User: The target is riboflavin kinase from Desulfurococcaceae.

Target sequence: MYLVLRGEVVEGFGVGAKYVTMPSYNILLTELLDGVPYPGTLNIRINSTYEELVKNCTPSNIKSIVVGGEERGGFYYWFGEILGKENLWVLVTRPHLSKHEPDIIEVLAEENLREKLSLRNGSEITLKIYCGELTSSRK

Starting binder sequence: RVRDFEINGYRIRIERFRYRGEEYRRIRATNADDDDDDDDDVFEVDVGRIDDLLEALEALEEEFPA

Backbone model:
Amino acid sequence: MYLVLRGEVVEGFGVGAKYVTMPSYNILLTELLDGVPYPGTLNIRINSTYEELVKNCTPSNIKSIVVGGEERGGFYYWFGEILGKENLWVLVTRPHLSKHEPDIIEVLAEENLREKLSLRNGSEITLKIYCGELTSSRK
Amino acid sequence: RVRDFEINGYRIRIERFRYRGEEYRRIRATNADDDDDDDDDVFEVDVGRIDDLLEALEALEEEFPA
Repeated sequence: MYLVLRGEVVEGFGVGAKYVTMPSYNILLTELLDGVPYPGTLNIRINSTYEELVKNCTPSNIKSIVVGGEERGGFYYWFGEILGKENLWVLVTRPHLSKHEPDIIEVLAEENLREKLSLRNGSEITLKIYCGELTSSRK
Repeated sequence: RVRDFEINGYRIRIERFRYRGEEYRRIRATNADDDDDDDDDVFEVDVGRIDDLLEALEALEEEFPA
């Protein structure tokens, strides 16, 4: 099962680059992508909210935990593809503790998506995201 | 398939394997400064669900705080 949604590239706060490079998260994301993530996220504004996405397209969930008295925020994630001339395999995420507005999701990939796809703020992309089913089978 | 990472001077090796049609990950930590595994300070755990990987890695980091 999957959803197809359209979104607009927006500028983020740089927070994605920080958590992508944290050791435990970097390892987890590398295992999820089956490839080393580009140290950054592509922020996408959608026509809905992440809450509606979670309700209508069941995500996988990385549980928030506390380690040594410090909180390590988890996140919802979906495997997906950016649709285009070539479909690009991506990880779509929404951190549990995100400070972004509810209509923002973050997209990760092995490559710099802005450069690969010549995206800038305001560019439109189309995402296919896989729901609830185990869809870690690759490309 | 095997991947290597480093946390706090320890080499973290993650081996992906299948057993009876299910995929598992074995996490193994060894001292990165040591070319020899004979004094093996191995921390080893098998993780069946990738969604539990973060917790396992953070638990390992607590064992080797540097």

All structures and binding outcomes here are computational predictions, and none has been measured.

What happens with L to W at position 57, in the binder's helix?

Reply: This substitution is predicted to destabilize the complex severely. Binder L57 rests against target S24 and I27, whereas the tryptophan design has no reliable placement on the target. The large indole ring probably cannot fit where leucine does. The starting binder remains the template.

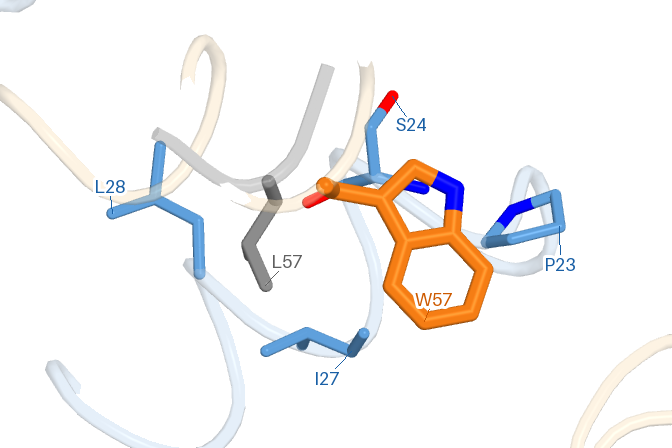
L to W at position 57 beside target P23, S24, I27 and L28, with the old side chain gray, the new one orange and target residues blue. Only one of the repeated predictions is pictured each time, with dashes for its possible hydrogen bonds; the text follows the consensus of the predictions, so the two can differ.

User: What about L to F at position 54, in the same helix?

Reply: Predicted stability is essentially unchanged. L54 touches target S24, Y25 and I62. Phenylalanine gives up S24, keeps the other two and reaches L28, I65 and R72. This largely hydrophobic patch seems to accept either side chain, and the template keeps leucine.

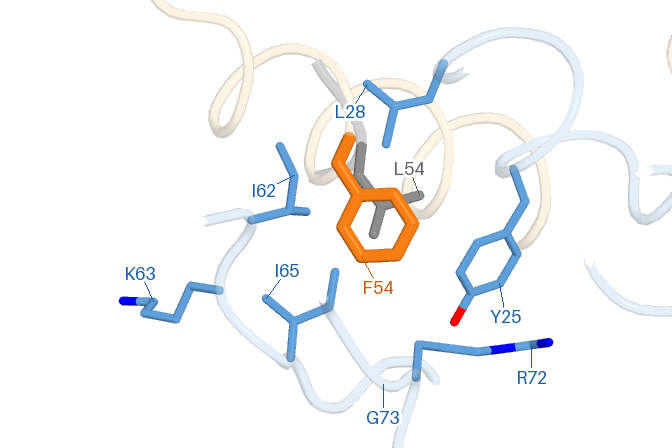
L to F at position 54, with target Y25, L28, I62, I65 and R72.

User: Suppose L to F at position 54 comes with G to R at position 9, in a binder loop.

Reply: The pair is predicted to destabilize the complex, and neither is kept. F54 again lies against target Y25, L28, I62 and I65. Since it is neutral alone, the loss points to R9. Neither glycine nor arginine makes a lasting target contact there, so the loop may need glycine's flexibility.

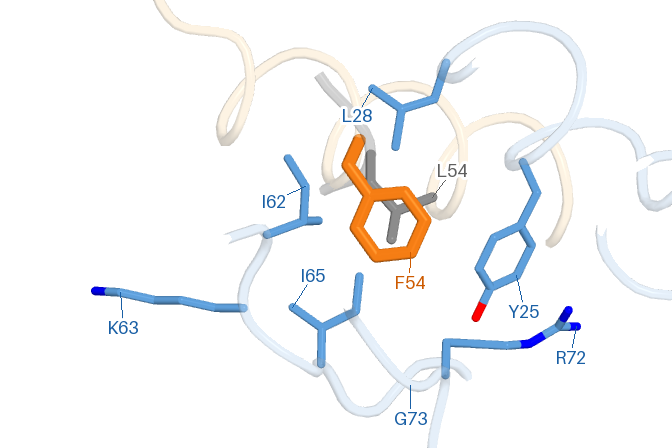
L to F at position 54 in the paired design, near target Y25, L28, I62 and I65.

User: How does E to A at position 58 fare?

Reply: It makes little difference to predicted stability. Binder E58 hydrogen-bonds to target S24, forms a salt bridge with R72 and touches I65 and V67. Alanine retains only V67. New salt bridges, from binder E61 to target R72 and binder E55 to target K63, may compensate. The template keeps E58.

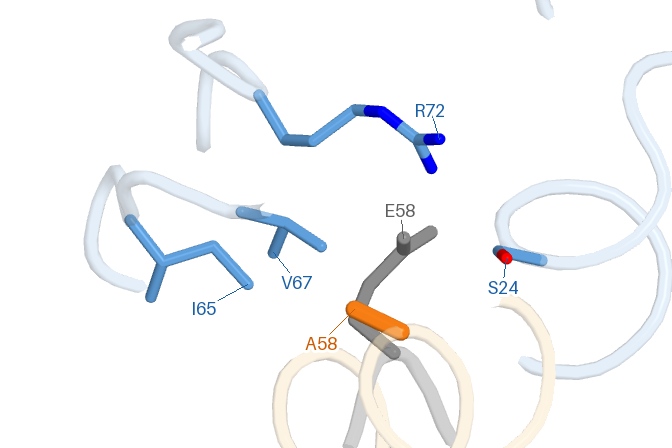
E to A at position 58, with target S24, I65, V67 and R72.

User: And I to K at position 50 together with L to E at position 57?

Reply: A large destabilization is predicted, so the template stands. Binder I50 normally sits against target E31 and L32, and L57 against S24 and I27. With both replaced, no dependable binding arrangement emerges. Burying charges in these packing sites is plausibly costly, though the effects cannot be separated.

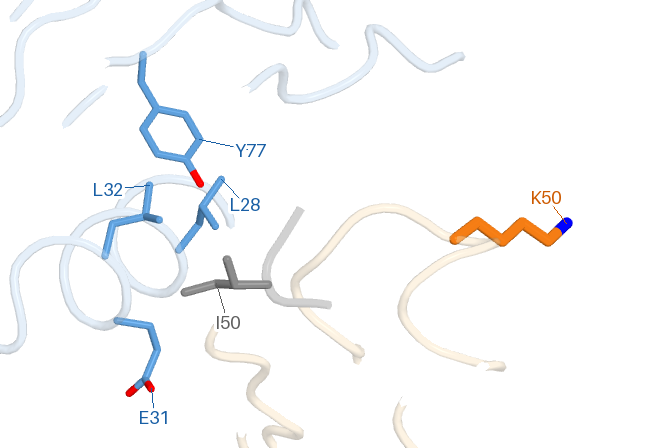
I to K at position 50, laid onto the earlier pose, near target L28, E31, L32 and Y77.

User: What follows from F to R at position 5 plus E to F at position 55?

Reply: Together they are predicted to destabilize the complex and are dropped. F5, on the binder's first strand, covers target I27 and T30, while E55 in the helix touches I65. The new design's placement is uncertain. Trading an aromatic ring for a charge beside I27 could be the problem, but either substitution may contribute.

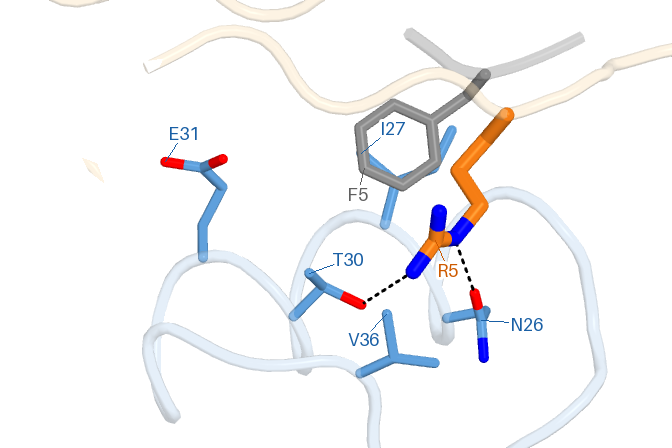
F to R at position 5, near target N26, I27, T30 and E31.

User: What does L to A at position 57 do?

Reply: The complex is predicted to be destabilized, so leucine stays. Alanine still touches target S24 and I27, but presumably fills the space less completely. With tryptophan also unfavorable, this site appears to prefer a medium-sized hydrophobic side chain.

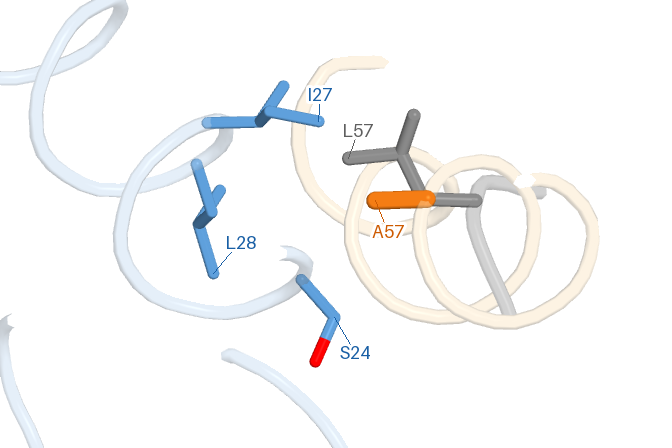
L to A at position 57, with target S24, I27 and L28.

User: How about E to R at position 55?

Reply: This charge reversal is predicted to destabilize the complex and is not adopted. Arginine touches target I65 just as glutamate does, while binder L54 loses target S24 and binder I50 loses target E31. A positive charge may sit poorly on a surface carrying K63 and R72, but the contacts do not establish that.

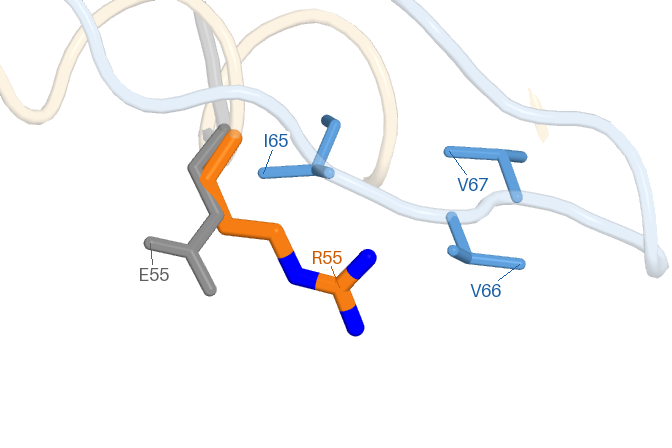
E to R at position 55, beside target I65, V66 and V67.

User: What is the effect of R to M at position 3, on the first strand?

Reply: The prediction is a destabilized complex. Binder R3 forms salt bridges with target E31 and D34, hydrogen-bonds to the D34 backbone and leans on T30. Methionine is long but uncharged, and its design has no trustworthy pose. This acidic patch probably needs the positive partner, which the template retains.

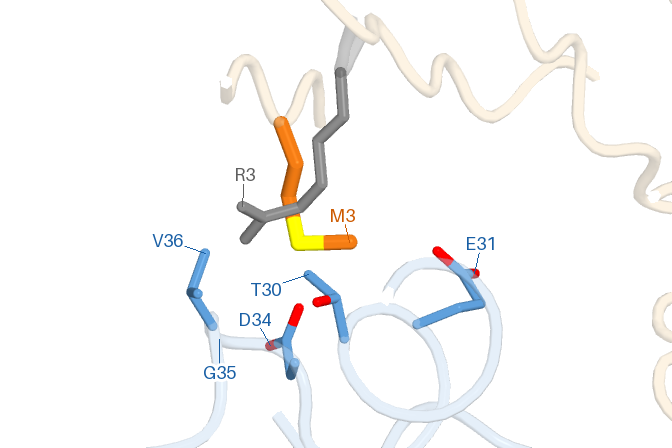
R to M at position 3, with target T30, E31 and D34.

User: And I to A at position 50, in the helix?

Reply: This substitution is predicted to stabilize the complex. Isoleucine presses on target E31 and L32, whereas alanine only grazes N61, I62 and Y77. The binder shifts: its I7 moves from target P23 to N26, and its N8 meets P23. Removing bulk may let it settle more comfortably. This design becomes the template.

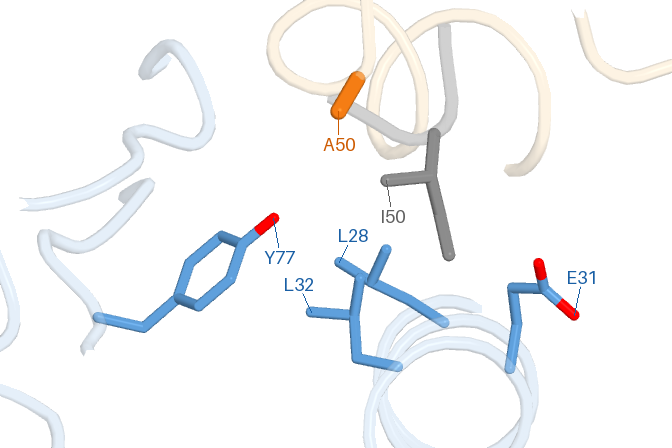
I to A at position 50, near target L28, E31, L32 and Y77.

User: What about I to R at position 14 combined with E to G at position 61?

Reply: That combination is predicted to destabilize the complex greatly, and the template is unchanged. I14, on the binder's second strand, lies against target E31. Binder E61 touches target P23 and hydrogen-bonds to the S24 backbone. The new design finds no convincing position. Arginine might crowd its site and glycine might loosen the helix, but neither is tested alone.

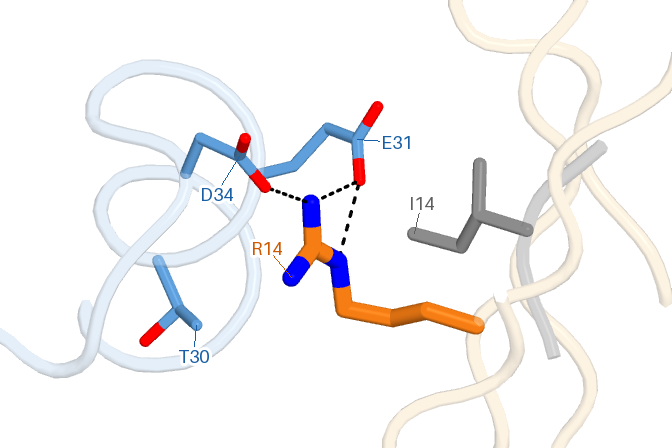
I to R at position 14, near target T30, E31 and D34.

User: How does F to Y at position 5 turn out?

Reply: Tyrosine is predicted to stabilize the complex, and it joins A50 in the template. It preserves the ring's packing against target I27 and T30 and adds a hydrogen bond to E31, which phenylalanine's side chain cannot make. The pose shifts again, with binder E23 now hydrogen-bonding to target S136 and binder R25 to the E31 backbone. A ring with a polar tip seems well suited to a spot where hydrophobic and acidic surfaces meet.

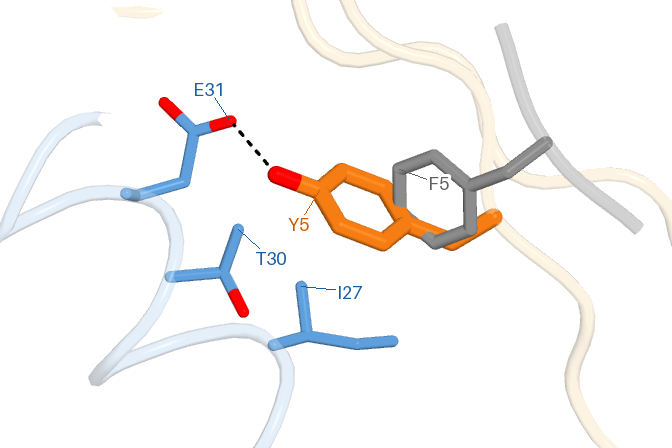
F to Y at position 5, with the old binder laid onto the new pose, beside target I27, T30 and E31.

User: What happens with D to S at position 51 alongside L to F at position 54?

Reply: The two together are predicted to stabilize the complex, and both enter the template. Binder S51 keeps aspartate's hydrogen bond to the target K63 backbone but gives up the salt bridge and packing with that residue. F54 leaves target S24, retains Y25, L28 and I62, and adds I65 and R72. Since F54 alone is neutral in the starting binder, the gain could come from serine, the pairing or the shifted pose.

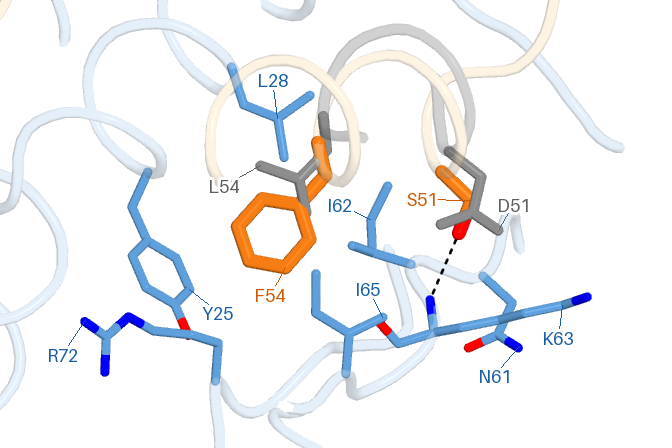
L to F at position 54 and D to S at position 51, with target Y25, L28, I62, K63, I65 and R72.

User: And E to R at position 61?

Reply: Predicted stability holds roughly steady. Binder E61 touches target P23 and hydrogen-bonds to S24. Arginine loses both interactions and brings its positive charge near target R72. The contacts do not explain why this is tolerated. The template keeps glutamate.

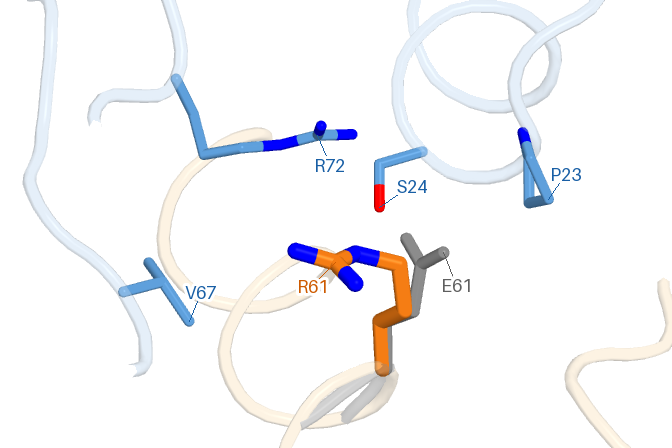
E to R at position 61, near target P23, S24, V67 and R72.

User: What about R to S at position 49, in a binder loop, with F to L at position 54?

Reply: No appreciable change in stability is predicted. Either residue at position 49 only brushes target T135. Leucine at 54 keeps target Y25, L28 and I65 and regains S24, while losing I62 and R72. This fits a patch that accepts both hydrophobic side chains. R49 and F54 stay in the template.

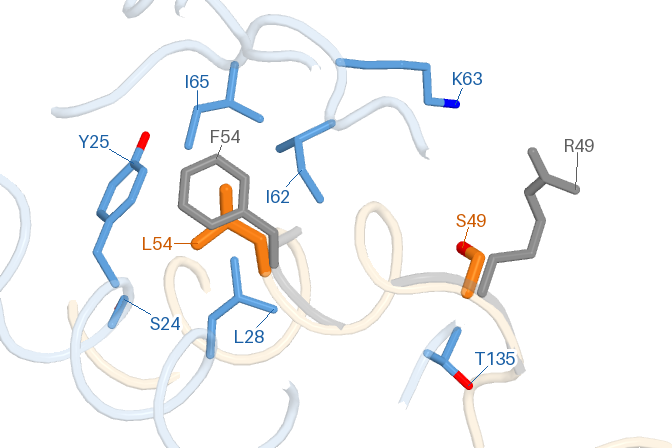
F to L at position 54 and R to S at position 49, with target S24, Y25, L28, I65 and T135.

User: What does F to E at position 54 do?

Reply: It is predicted to destabilize the complex sharply, so F54 remains. Glutamate still touches target Y25, L28 and I62 but loses I65 and R72, and binder S51 loses its hydrogen bond to the target K63 backbone. The likely cost is a carboxylate stripped of water among hydrophobic side chains, a penalty neither leucine nor phenylalanine pays.

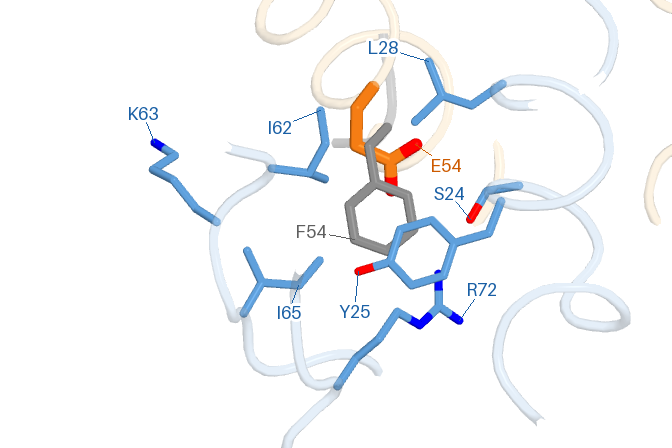
F to E at position 54, with target Y25, L28, I62, K63, I65 and R72.

User: How does E to A at position 55 compare?

Reply: The complex is predicted to be about as stable as before. Glutamate rests on target I65, and alanine hardly reaches it, so that contact seems to contribute little. The earlier loss with arginine therefore probably reflects its added charge or bulk more than the missing glutamate. The template keeps E55.

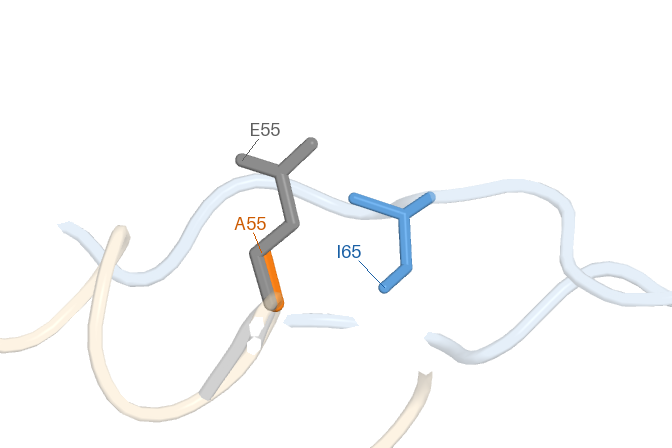
E to A at position 55, beside target I65.

User: And D to I at position 41?

Reply: The predicted effect is negligible. This position lies in a binder loop where neither aspartate nor isoleucine holds a contact with the target, so the added hydrophobic surface has nothing there to pack against. The substitution is not carried forward.

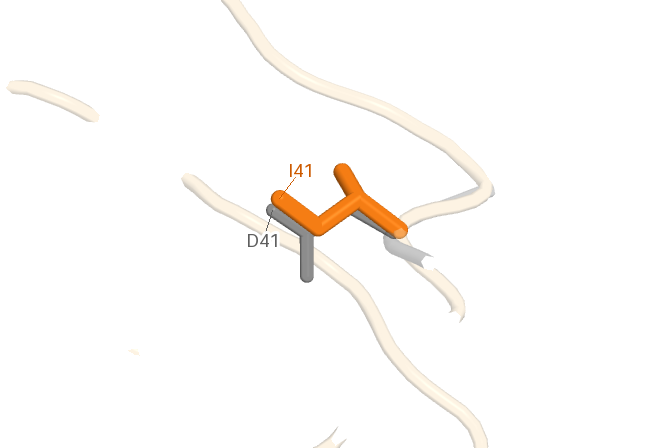
D to I at position 41, with no target residue close enough to be drawn.

User: Which design is best overall?

Reply: It is the template carrying F to Y at position 5, I to A at position 50, D to S at position 51 and L to F at position 54. Its modelled interface is confident, and it is predicted to form a far more stable complex than the starting binder.

Final binder sequence: RVRDYEINGYRIRIERFRYRGEEYRRIRATNADDDDDDDDDVFEVDVGRASDLFEALEALEEEFPA

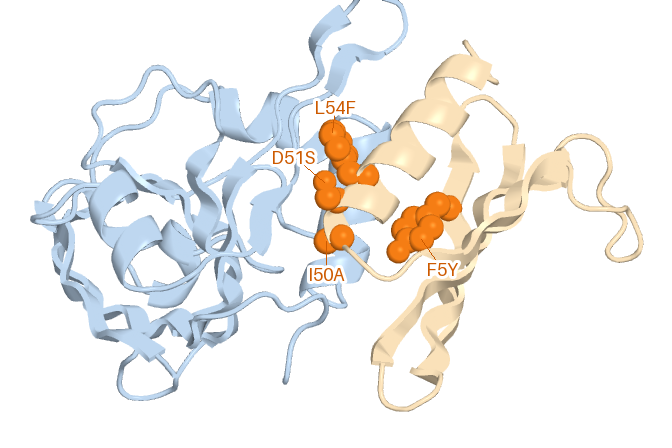
The whole final complex, with the target pale blue, the binder pale orange and side chains that differ from the start as orange spheres.

User: What does this target want from a binder?

Reply: The predictions favor hydrophobic packing from the binder's helix, with positive and hydrogen-bonding groups on its strands. Position 54 suits leucine or phenylalanine against target Y25, L28 and their neighbors. Position 57 prefers leucine against target S24 and I27. Position 50 does better with alanine than isoleucine, and serine at 51, favored together with F54, bonds to the target K63 backbone.

On the strands, the predictions favor tyrosine at position 5, covering target I27 and T30 while bonding to E31, and arginine at position 3, facing target D34. Binder R1, R16 and R25 also pair with the acidic E31 and D34, although they are not tested individually.

Alanine at 55 or 58, arginine at 61 and isoleucine at 41 are each tolerated. The predictions argue against a negative charge at 54, a much larger or smaller side chain at 57, losing the charge at 3, and arginine at 55 or in place of G9.